# Reading the interface between a minibinder and a DUF1801 domain-containing protein

Target, a DUF1801 domain-containing protein: MRSILRPAALIETWFDNLRPEQRDLARILRALVQDASSELVQTVKWGNLMFTHEGTHAVAIVMHKDHANLQIFNGASLSDQFPELEGTGRGMRHIRFRYRYPVDEDLVREVVQACVDLMALSPRTGPGALTEEH

Starting design, an 82-residue minibinder: DEGLTLEEKKALARRKLKIFIKAVRLAARRAKKFGPTPKNVAKFKRIMAMAKETFKPLAQYLEPQSVKEFYELVDNLIKEVE

Backbone model:
Amino acid sequence: MRSILRPAALIETWFDNLRPEQRDLARILRALVQDASSELVQTVKWGNLMFTHEGTHAVAIVMHKDHANLQIFNGASLSDQFPELEGTGRGMRHIRFRYRYPVDEDLVREVVQACVDLMALSPRTGPGALTEEH
Amino acid sequence: DEGLTLEEKKALARRKLKIFIKAVRLAARRAKKFGPTPKNVAKFKRIMAMAKETFKPLAQYLEPQSVKEFYELVDNLIKEVE
């Protein structure tokens, strides 16, 4: 019996298409994101492993040739608390992780928790809107 | 006009209070890692000021003692970081 691909199958395929060193890091980061919050829904979007909180993008794992980024969609609001966050722009920040290097596990858990908590405390105007509008 | 009853607003406020408590404690743990330089203390106080501002609309739905304890927690965390 054939069914429509489920999110788990899409995620499995995403991992299968990674190089070994990318897959190792992606598994570590995914586990830490899941450990930090049980409120996130996973999917694959734009070729990335995406995590949403109540329909809004919260976190993404983005694999590049030489490193991975943990993207924090409301990261600009967390920059004072997390100087490790990199990037410019109105909202998104990231933390960079090199393949085959140890991961600062507490940092990942803490930033994801802070990201999700901030989303849960903020007023909302609609799906996908963590915006500058007030 | 949204259909939340007063009791639903109170329940929501109690849930958000728990999240606020977790959030300010996490911020304090992070702040302590950086040491009590004037720059780091100022950053932490800014975070706490934002937390108080964001919390303020919830106070009307919470028990007065819970509101008092939250503001005391924030003030104590500032003292710990300074």

The site on the target combined an acidic surface with a hydrophobic patch. Helices supplied the acidic Asp80, Glu110 and Asp117, the polar Gln81 and Gln113, and the nonpolar Leu78, Leu107, Ala114, Leu118, Ala120 and Leu121. Loops added Phe82, Pro83, Glu84 and Arg124. Every structure and binding verdict here was computed, and none was checked by experiment.

The starting binder met this site mainly through helix 1. Its Lys16, Ile19 and Phe20 gathered around target Leu121, while its Lys22, Arg30 and Lys33 formed salt bridges with the acidic side chains. From helix 2, Lys43, Arg46 and Ile47 reached target Asp80. Each candidate was built on the best design so far, called the current lead, and compared with it.

## 1. K22R

K22R was evaluated for its effect on binding, and the prediction was favorable. In helix 1, Lys22 had formed a salt bridge with target Asp117. Arginine kept that pairing and also lay against target Gln113, so its longer reach and broad guanidinium group probably added useful contact at the same charge. This candidate became the current lead.

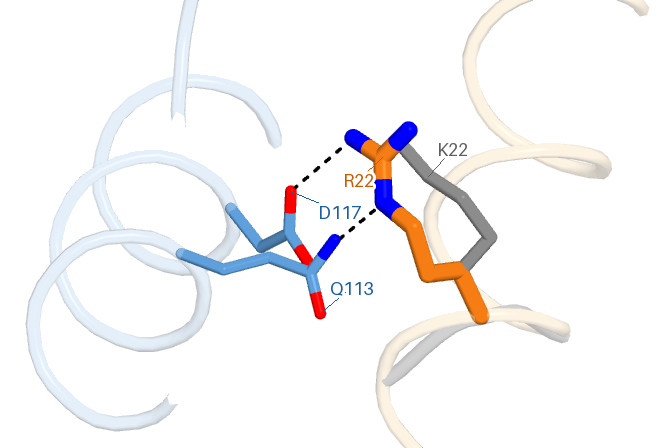
K22R is shown with the old side chain in gray, the new one in orange, and target Gln113 and Asp117 in blue. In every panel, a dashed line is a polar contact in that particular model; the discussion ignores those that don't recur across predictions.

## 2. A27F

Predicted affinity after A27F stood far below that of the current lead. The small Ala27 of helix 1 had rested against target Gln81. Phenylalanine instead reached target Leu78, Ala114, Leu118 and Leu121, and the binder shifted. Some contacts appeared elsewhere, but binder Lys16 and Ile19 lost target Leu121, and Ile19 also lost Asp117. The ring apparently could not fit without displacing the helix, so Ala27 stayed.

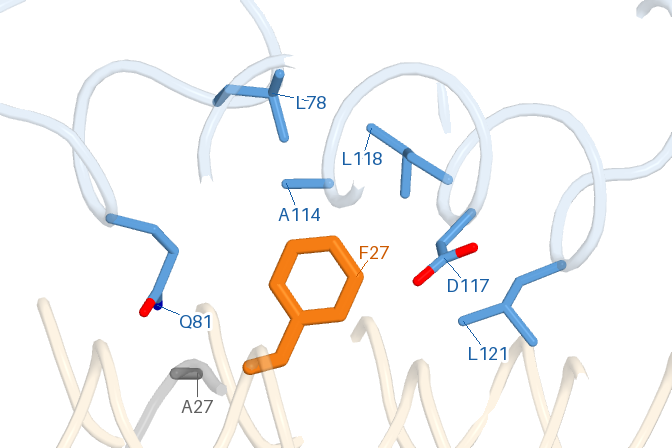
A27F is shown with target Leu78, Gln81, Ala114, Leu118 and Leu121.

## 3. A23F

Following A23F, the binder was predicted to bind more strongly. Ala23, a turn before position 27, had only grazed target Asp117. The new ring settled against target Leu78, Leu118 and Leu121, although binder Lys16 lost Leu121 and binder Leu26 lost Ala114. From this position phenylalanine reached the leucine patch without moving the binder, and burying that nonpolar surface likely outweighed the losses. A23F joined K22R in the current lead.

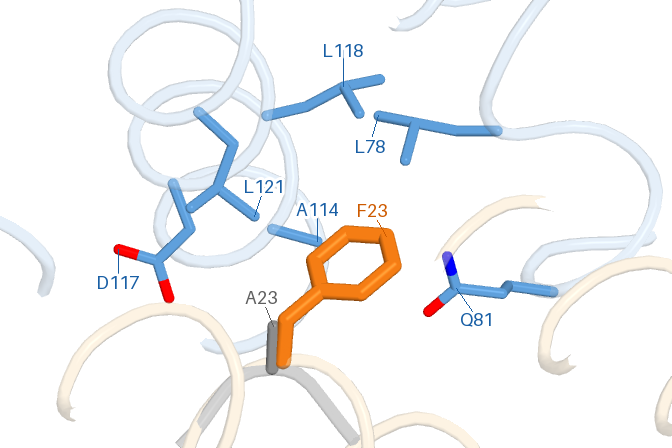
A23F appears among target Leu78, Ala114, Asp117, Leu118 and Leu121.

## 4. I19K

For I19K, the predicted outcome was a loss of affinity. Ile19 in helix 1 had lain against target Asp117 and Leu121. Lysine kept those neighbors, added Ala120 and formed a salt bridge with target Glu39, so the contacts alone did not explain the loss. Possibly a branched hydrocarbon covered Leu121 better than a flexible, charged chain could. The change was dropped.

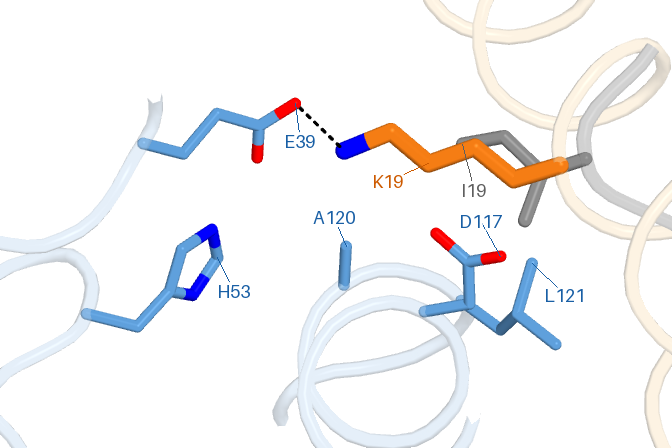
I19K is drawn with target Glu39, Asp117, Ala120 and Leu121.

## 5. A27R

The A27R variant, modelled in complex with the target, appeared to be a much weaker binder. Where alanine had simply touched target Gln81, arginine added hydrogen bonding to it and a salt bridge with Asp80. However, the binder moved, and although it gained some contacts, its Arg46 lost its own bridge to Asp80. An aromatic and a charged replacement had now both disturbed the binding position, which pointed to size as the problem. Alanine was retained.

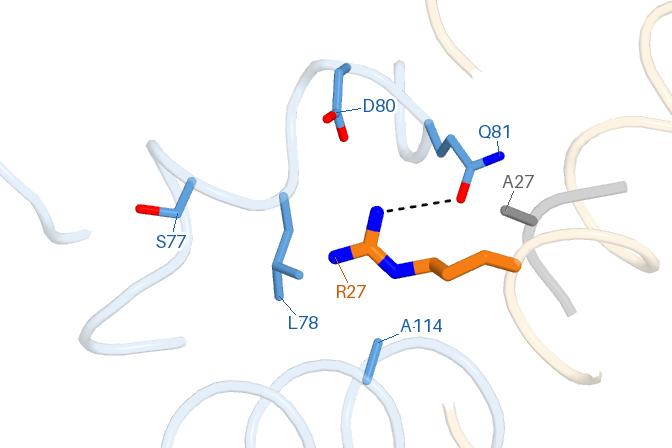
A27R is shown near target Leu78, Asp80 and Gln81.

## 6. T54D

With T54D, the binder was expected to hold the target more loosely. Thr54 in helix 2 had made only glancing contact with target Leu121, and aspartate merely brushed Ser122 and Thr125. No substantial contact was lost, but a carboxylate is costly to strip of water and may have been poorly suited to the edge of a hydrophobic patch. The current lead was unchanged.

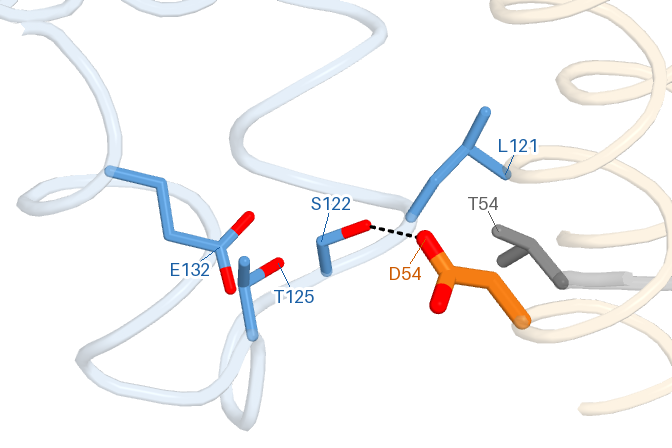
T54D appears with target Leu121, Ser122, Thr125 and Glu132.

## 7. R30Y

R30Y was assessed for binding, and the computed verdict was strongly unfavorable. Arg30 in helix 1 had formed salt bridges with target Glu84 and Glu110, hydrogen-bonded to the Gln81 backbone and leaned on Phe82. Tyrosine touched Gln81, Phe82 and Leu107 and hydrogen-bonded to Glu84, but gave up the salt bridges and the backbone bond. A neutral ring seemed a poor substitute for a positive charge between glutamates, and Arg30 was kept.

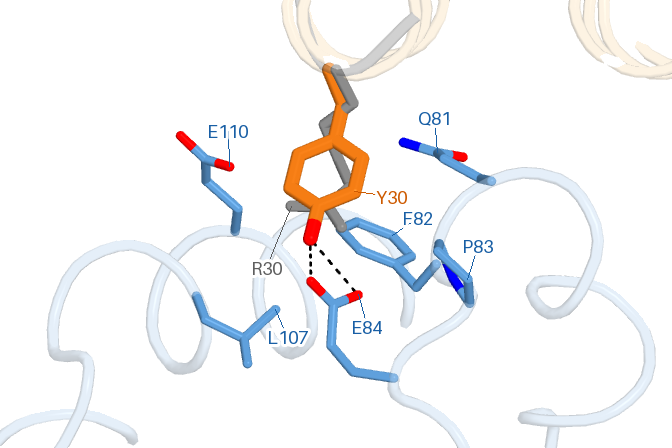
R30Y is drawn with target Gln81, Phe82, Glu84, Leu107 and Glu110.

## 8. K43G

Computed affinity after K43G stood about level with that of the current lead. Lys43 in helix 2 had rested against target Asp80 without forming a salt bridge. Glycine scarcely reached that residue, while binder Phe23 gained contact with target Ala114. The lysine probably contributed little despite lying beside an opposite charge. The change was not carried forward.

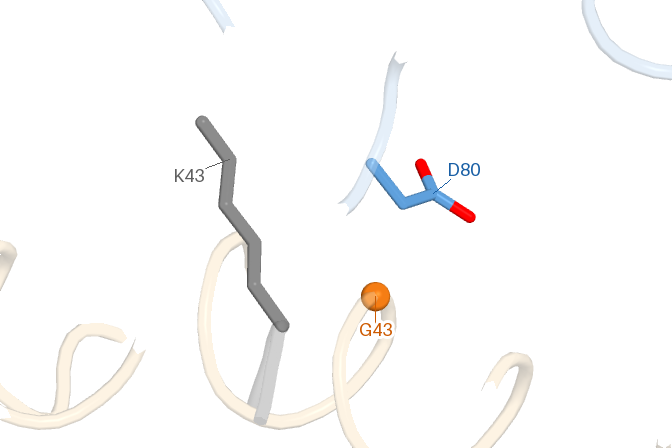
K43G is shown beside target Asp80.

## 9. F20L/T54I

Following F20L/T54I, the modelled binder bound more strongly. In helix 1, Leu20 preserved the contact that phenylalanine had made with target Leu121. In helix 2, Ile54 pressed against that same leucine, which threonine had hardly reached. Binder Lys16 regained Leu121, while binder Phe23 exchanged it for Ala114.

Closer aliphatic packing around Leu121 was a plausible cause, consistent with the poorer result for aspartate at position 54. Neither change was tested alone, so the credit belonged to the pair. Both entered the current lead alongside K22R and A23F.

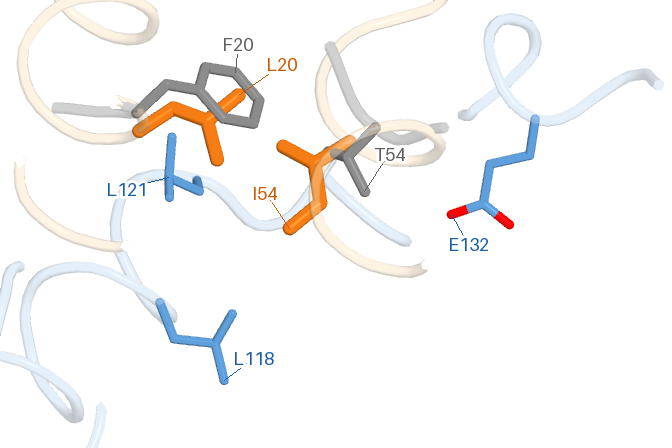
F20L/T54I appears with target Leu118, Leu121 and Glu132.

## 10. G3N

For G3N, the prediction was essentially no change in affinity. Position 3 lay in a loop near the binder's amino terminus, where neither glycine nor asparagine made lasting contact with the target. The result suited a position outside the interface, and Gly3 remained.

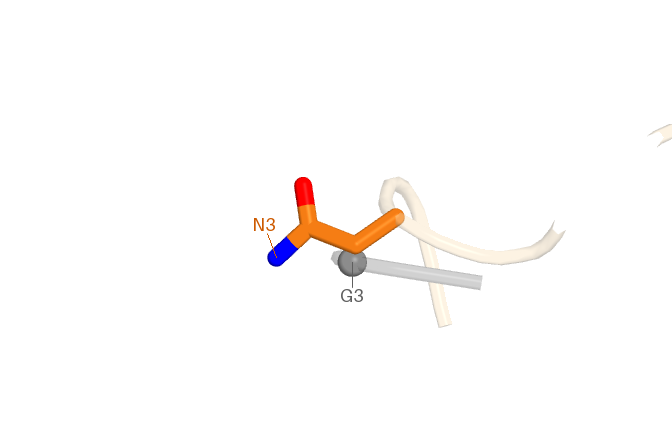
G3N is shown with no target residue close enough to be drawn.

## 11. L26R

Modelled with the target, the L26R variant seemed to bind about as well as the current lead. Leu26 in helix 1 had touched target Glu110. Arginine kept that contact, extended to Gln113 and Ala114, and formed a salt bridge with Asp117, but binder Arg22 lost its contact with Gln113. The neighboring arginines may have been sharing the same partners with little net benefit. Leu26 was retained.

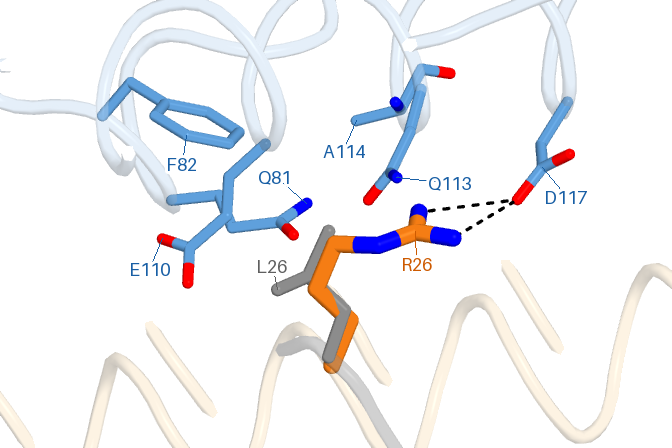
L26R is drawn with target Glu110, Gln113, Ala114 and Asp117.

## 12. R46K

With R46K, the binder was predicted to hold the target much as the current lead did. Lysine reproduced the salt bridge from helix 2 to target Asp80, which suggested that either positive side chain could serve here. The change was not adopted.

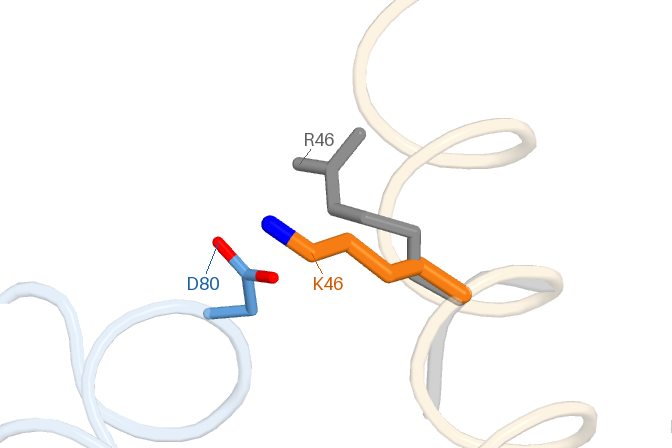
R46K is shown next to target Asp80.

## 13. R22S

R22S was evaluated for its effect on binding, and the prediction was neutral. Arg22 had paired with target Asp117 and lain against Gln113, whereas serine offered only a hydrogen bond to Gln113. The salt bridge therefore looked dispensable in this background. Arginine and serine both engaged Gln113 and the original lysine had not, so that contact may have mattered more than charge. The current lead kept Arg22.

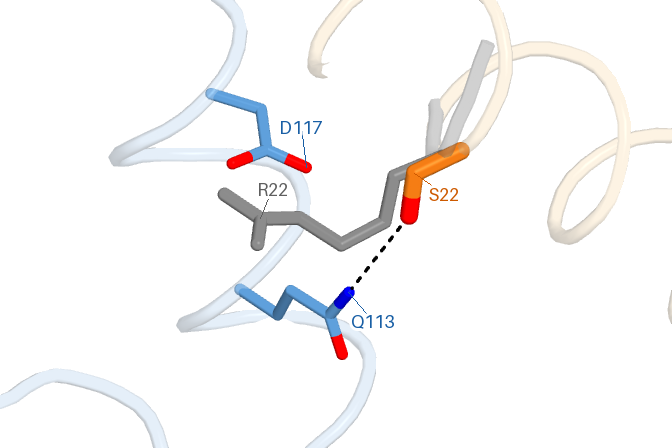
R22S appears with target Gln113 and Asp117.

## 14. R30P/F34Q

Predicted affinity after R30P/F34Q fell far below that of the current lead. Pro30 only rested against target Gln81, losing arginine's backbone hydrogen bond, its Phe82 contact and its bridges to Glu84 and Glu110. Further along helix 1, Gln34 hardly reached target Pro83, which Phe34 had covered. The binder shifted, its Ala27 left Gln81, and its Arg29 picked up the Gln81 backbone and Glu84.

Proline lacks the amide hydrogen needed for helical bonding and may also have strained the helix, although the effects of the two changes could not be separated. Both were discarded.

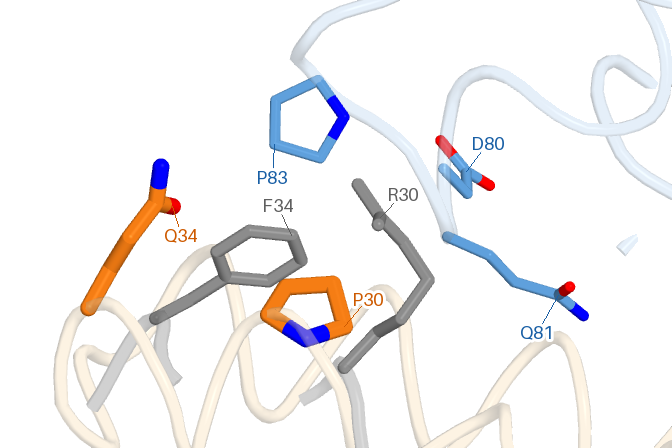
R30P/F34Q is shown with target Asp80, Gln81 and Pro83, with the old binder overlaid on the new pose.

## 15. F23L/I54V

Following F23L/I54V, the binder was expected to bind more weakly. Phe23 had contacted target Leu78, Ala114 and Leu118, while Leu23 reached only Ala114 and Asp117. Val54 still touched target Leu121 as isoleucine had, and the binder's position shifted. Withdrawal from Leu78 and Leu118 was the most visible explanation, but the smaller side chain at position 54 could also have contributed. Neither change was kept.

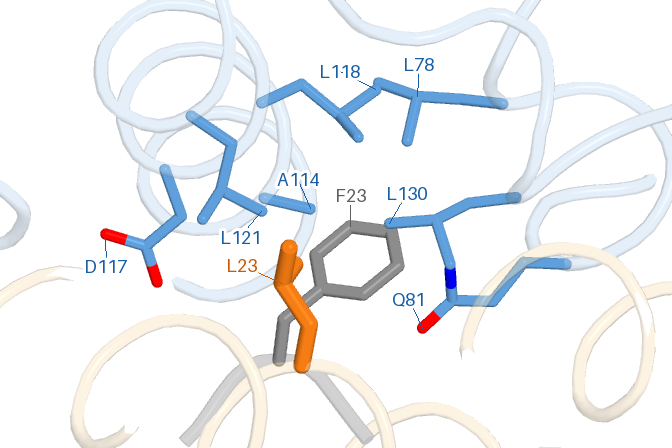
F23L is drawn with target Leu78, Ala114, Asp117, Leu118 and Leu121.

## 16. R46K/N76D

For R46K/N76D, the computed outcome was little or no change in affinity. Lys46 again preserved the salt bridge with target Asp80, and position 76 in binder helix 3 had no persistent target contact before or after. Since R46K alone had been neutral, N76D appeared to matter little as well. The pair was left out.

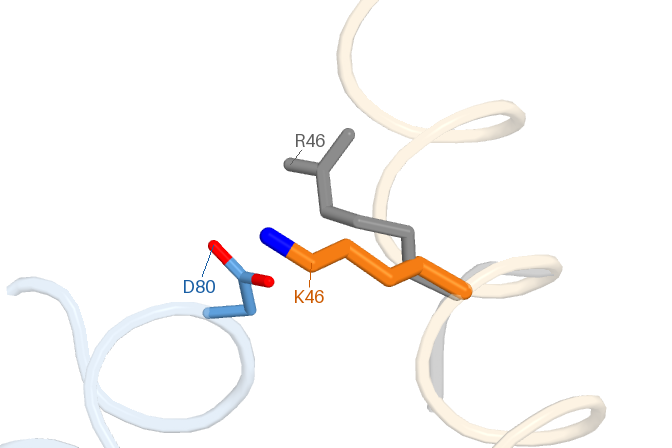
R46K appears beside target Asp80.

## 17. R30I/K33A

The modelled R30I/K33A variant appeared to be a weaker binder. Ile30 lay against target Gln81, Phe82 and Glu110 but could not reproduce arginine's salt bridges or backbone hydrogen bond. Nearby in helix 1, Ala33 lost the lysine's bridge to Glu110, and binder Arg22 also left target Gln113. Removing positive charge opposite the glutamates probably caused the loss, though each change's share was unresolved. The current lead stood.

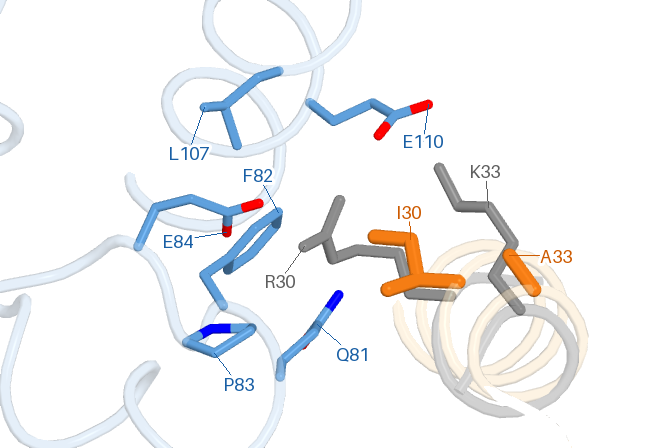
R30I/K33A is shown with target Gln81, Phe82, Glu84 and Glu110.

## The resulting design and the target's preferences

The best design overall was candidate 9, carrying F20L/K22R/A23F/T54I. Its predicted binding ranked far above that of the starting design, and its interface was modelled with confidence.

Final sequence: DEGLTLEEKKALARRKLKILIRFVRLAARRAKKFGPTPKNVAKFKRIMAMAKEIFKPLAQYLEPQSVKEFYELVDNLIKEVE

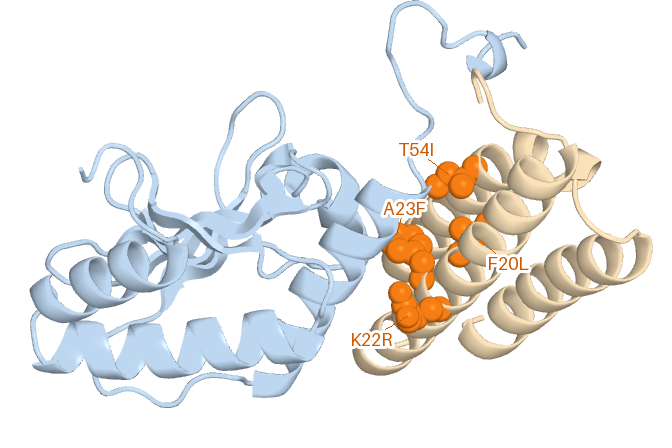
The whole final complex is shown with the target in pale blue, the binder in pale orange, and side chains that differ from the start as orange spheres.

On the hydrophobic side of the site, the predictions favored phenylalanine at binder position 23, reaching target Leu78, Ala114 and Leu118, and aliphatic side chains at positions 19, 20 and 54 around target Leu121. On the acidic side, they favored arginine at position 30, linking target Glu84, Glu110 and the Gln81 backbone. Binder Lys33 and Phe34 added contacts there, but neither was tested alone.

Other binder positions were more forgiving. Position 46 accepted arginine or lysine opposite target Asp80, position 22 accepted arginine or serine beside target Gln113, and the changes tried at 3, 26, 43 and 76 made little difference. The predictions disfavored replacing Arg30, shrinking positions 23 and 54 together, and placing lysine at 19 or aspartate at 54. They also strongly favored keeping position 27 small, since bulky side chains there gained contacts of their own but displaced the binder.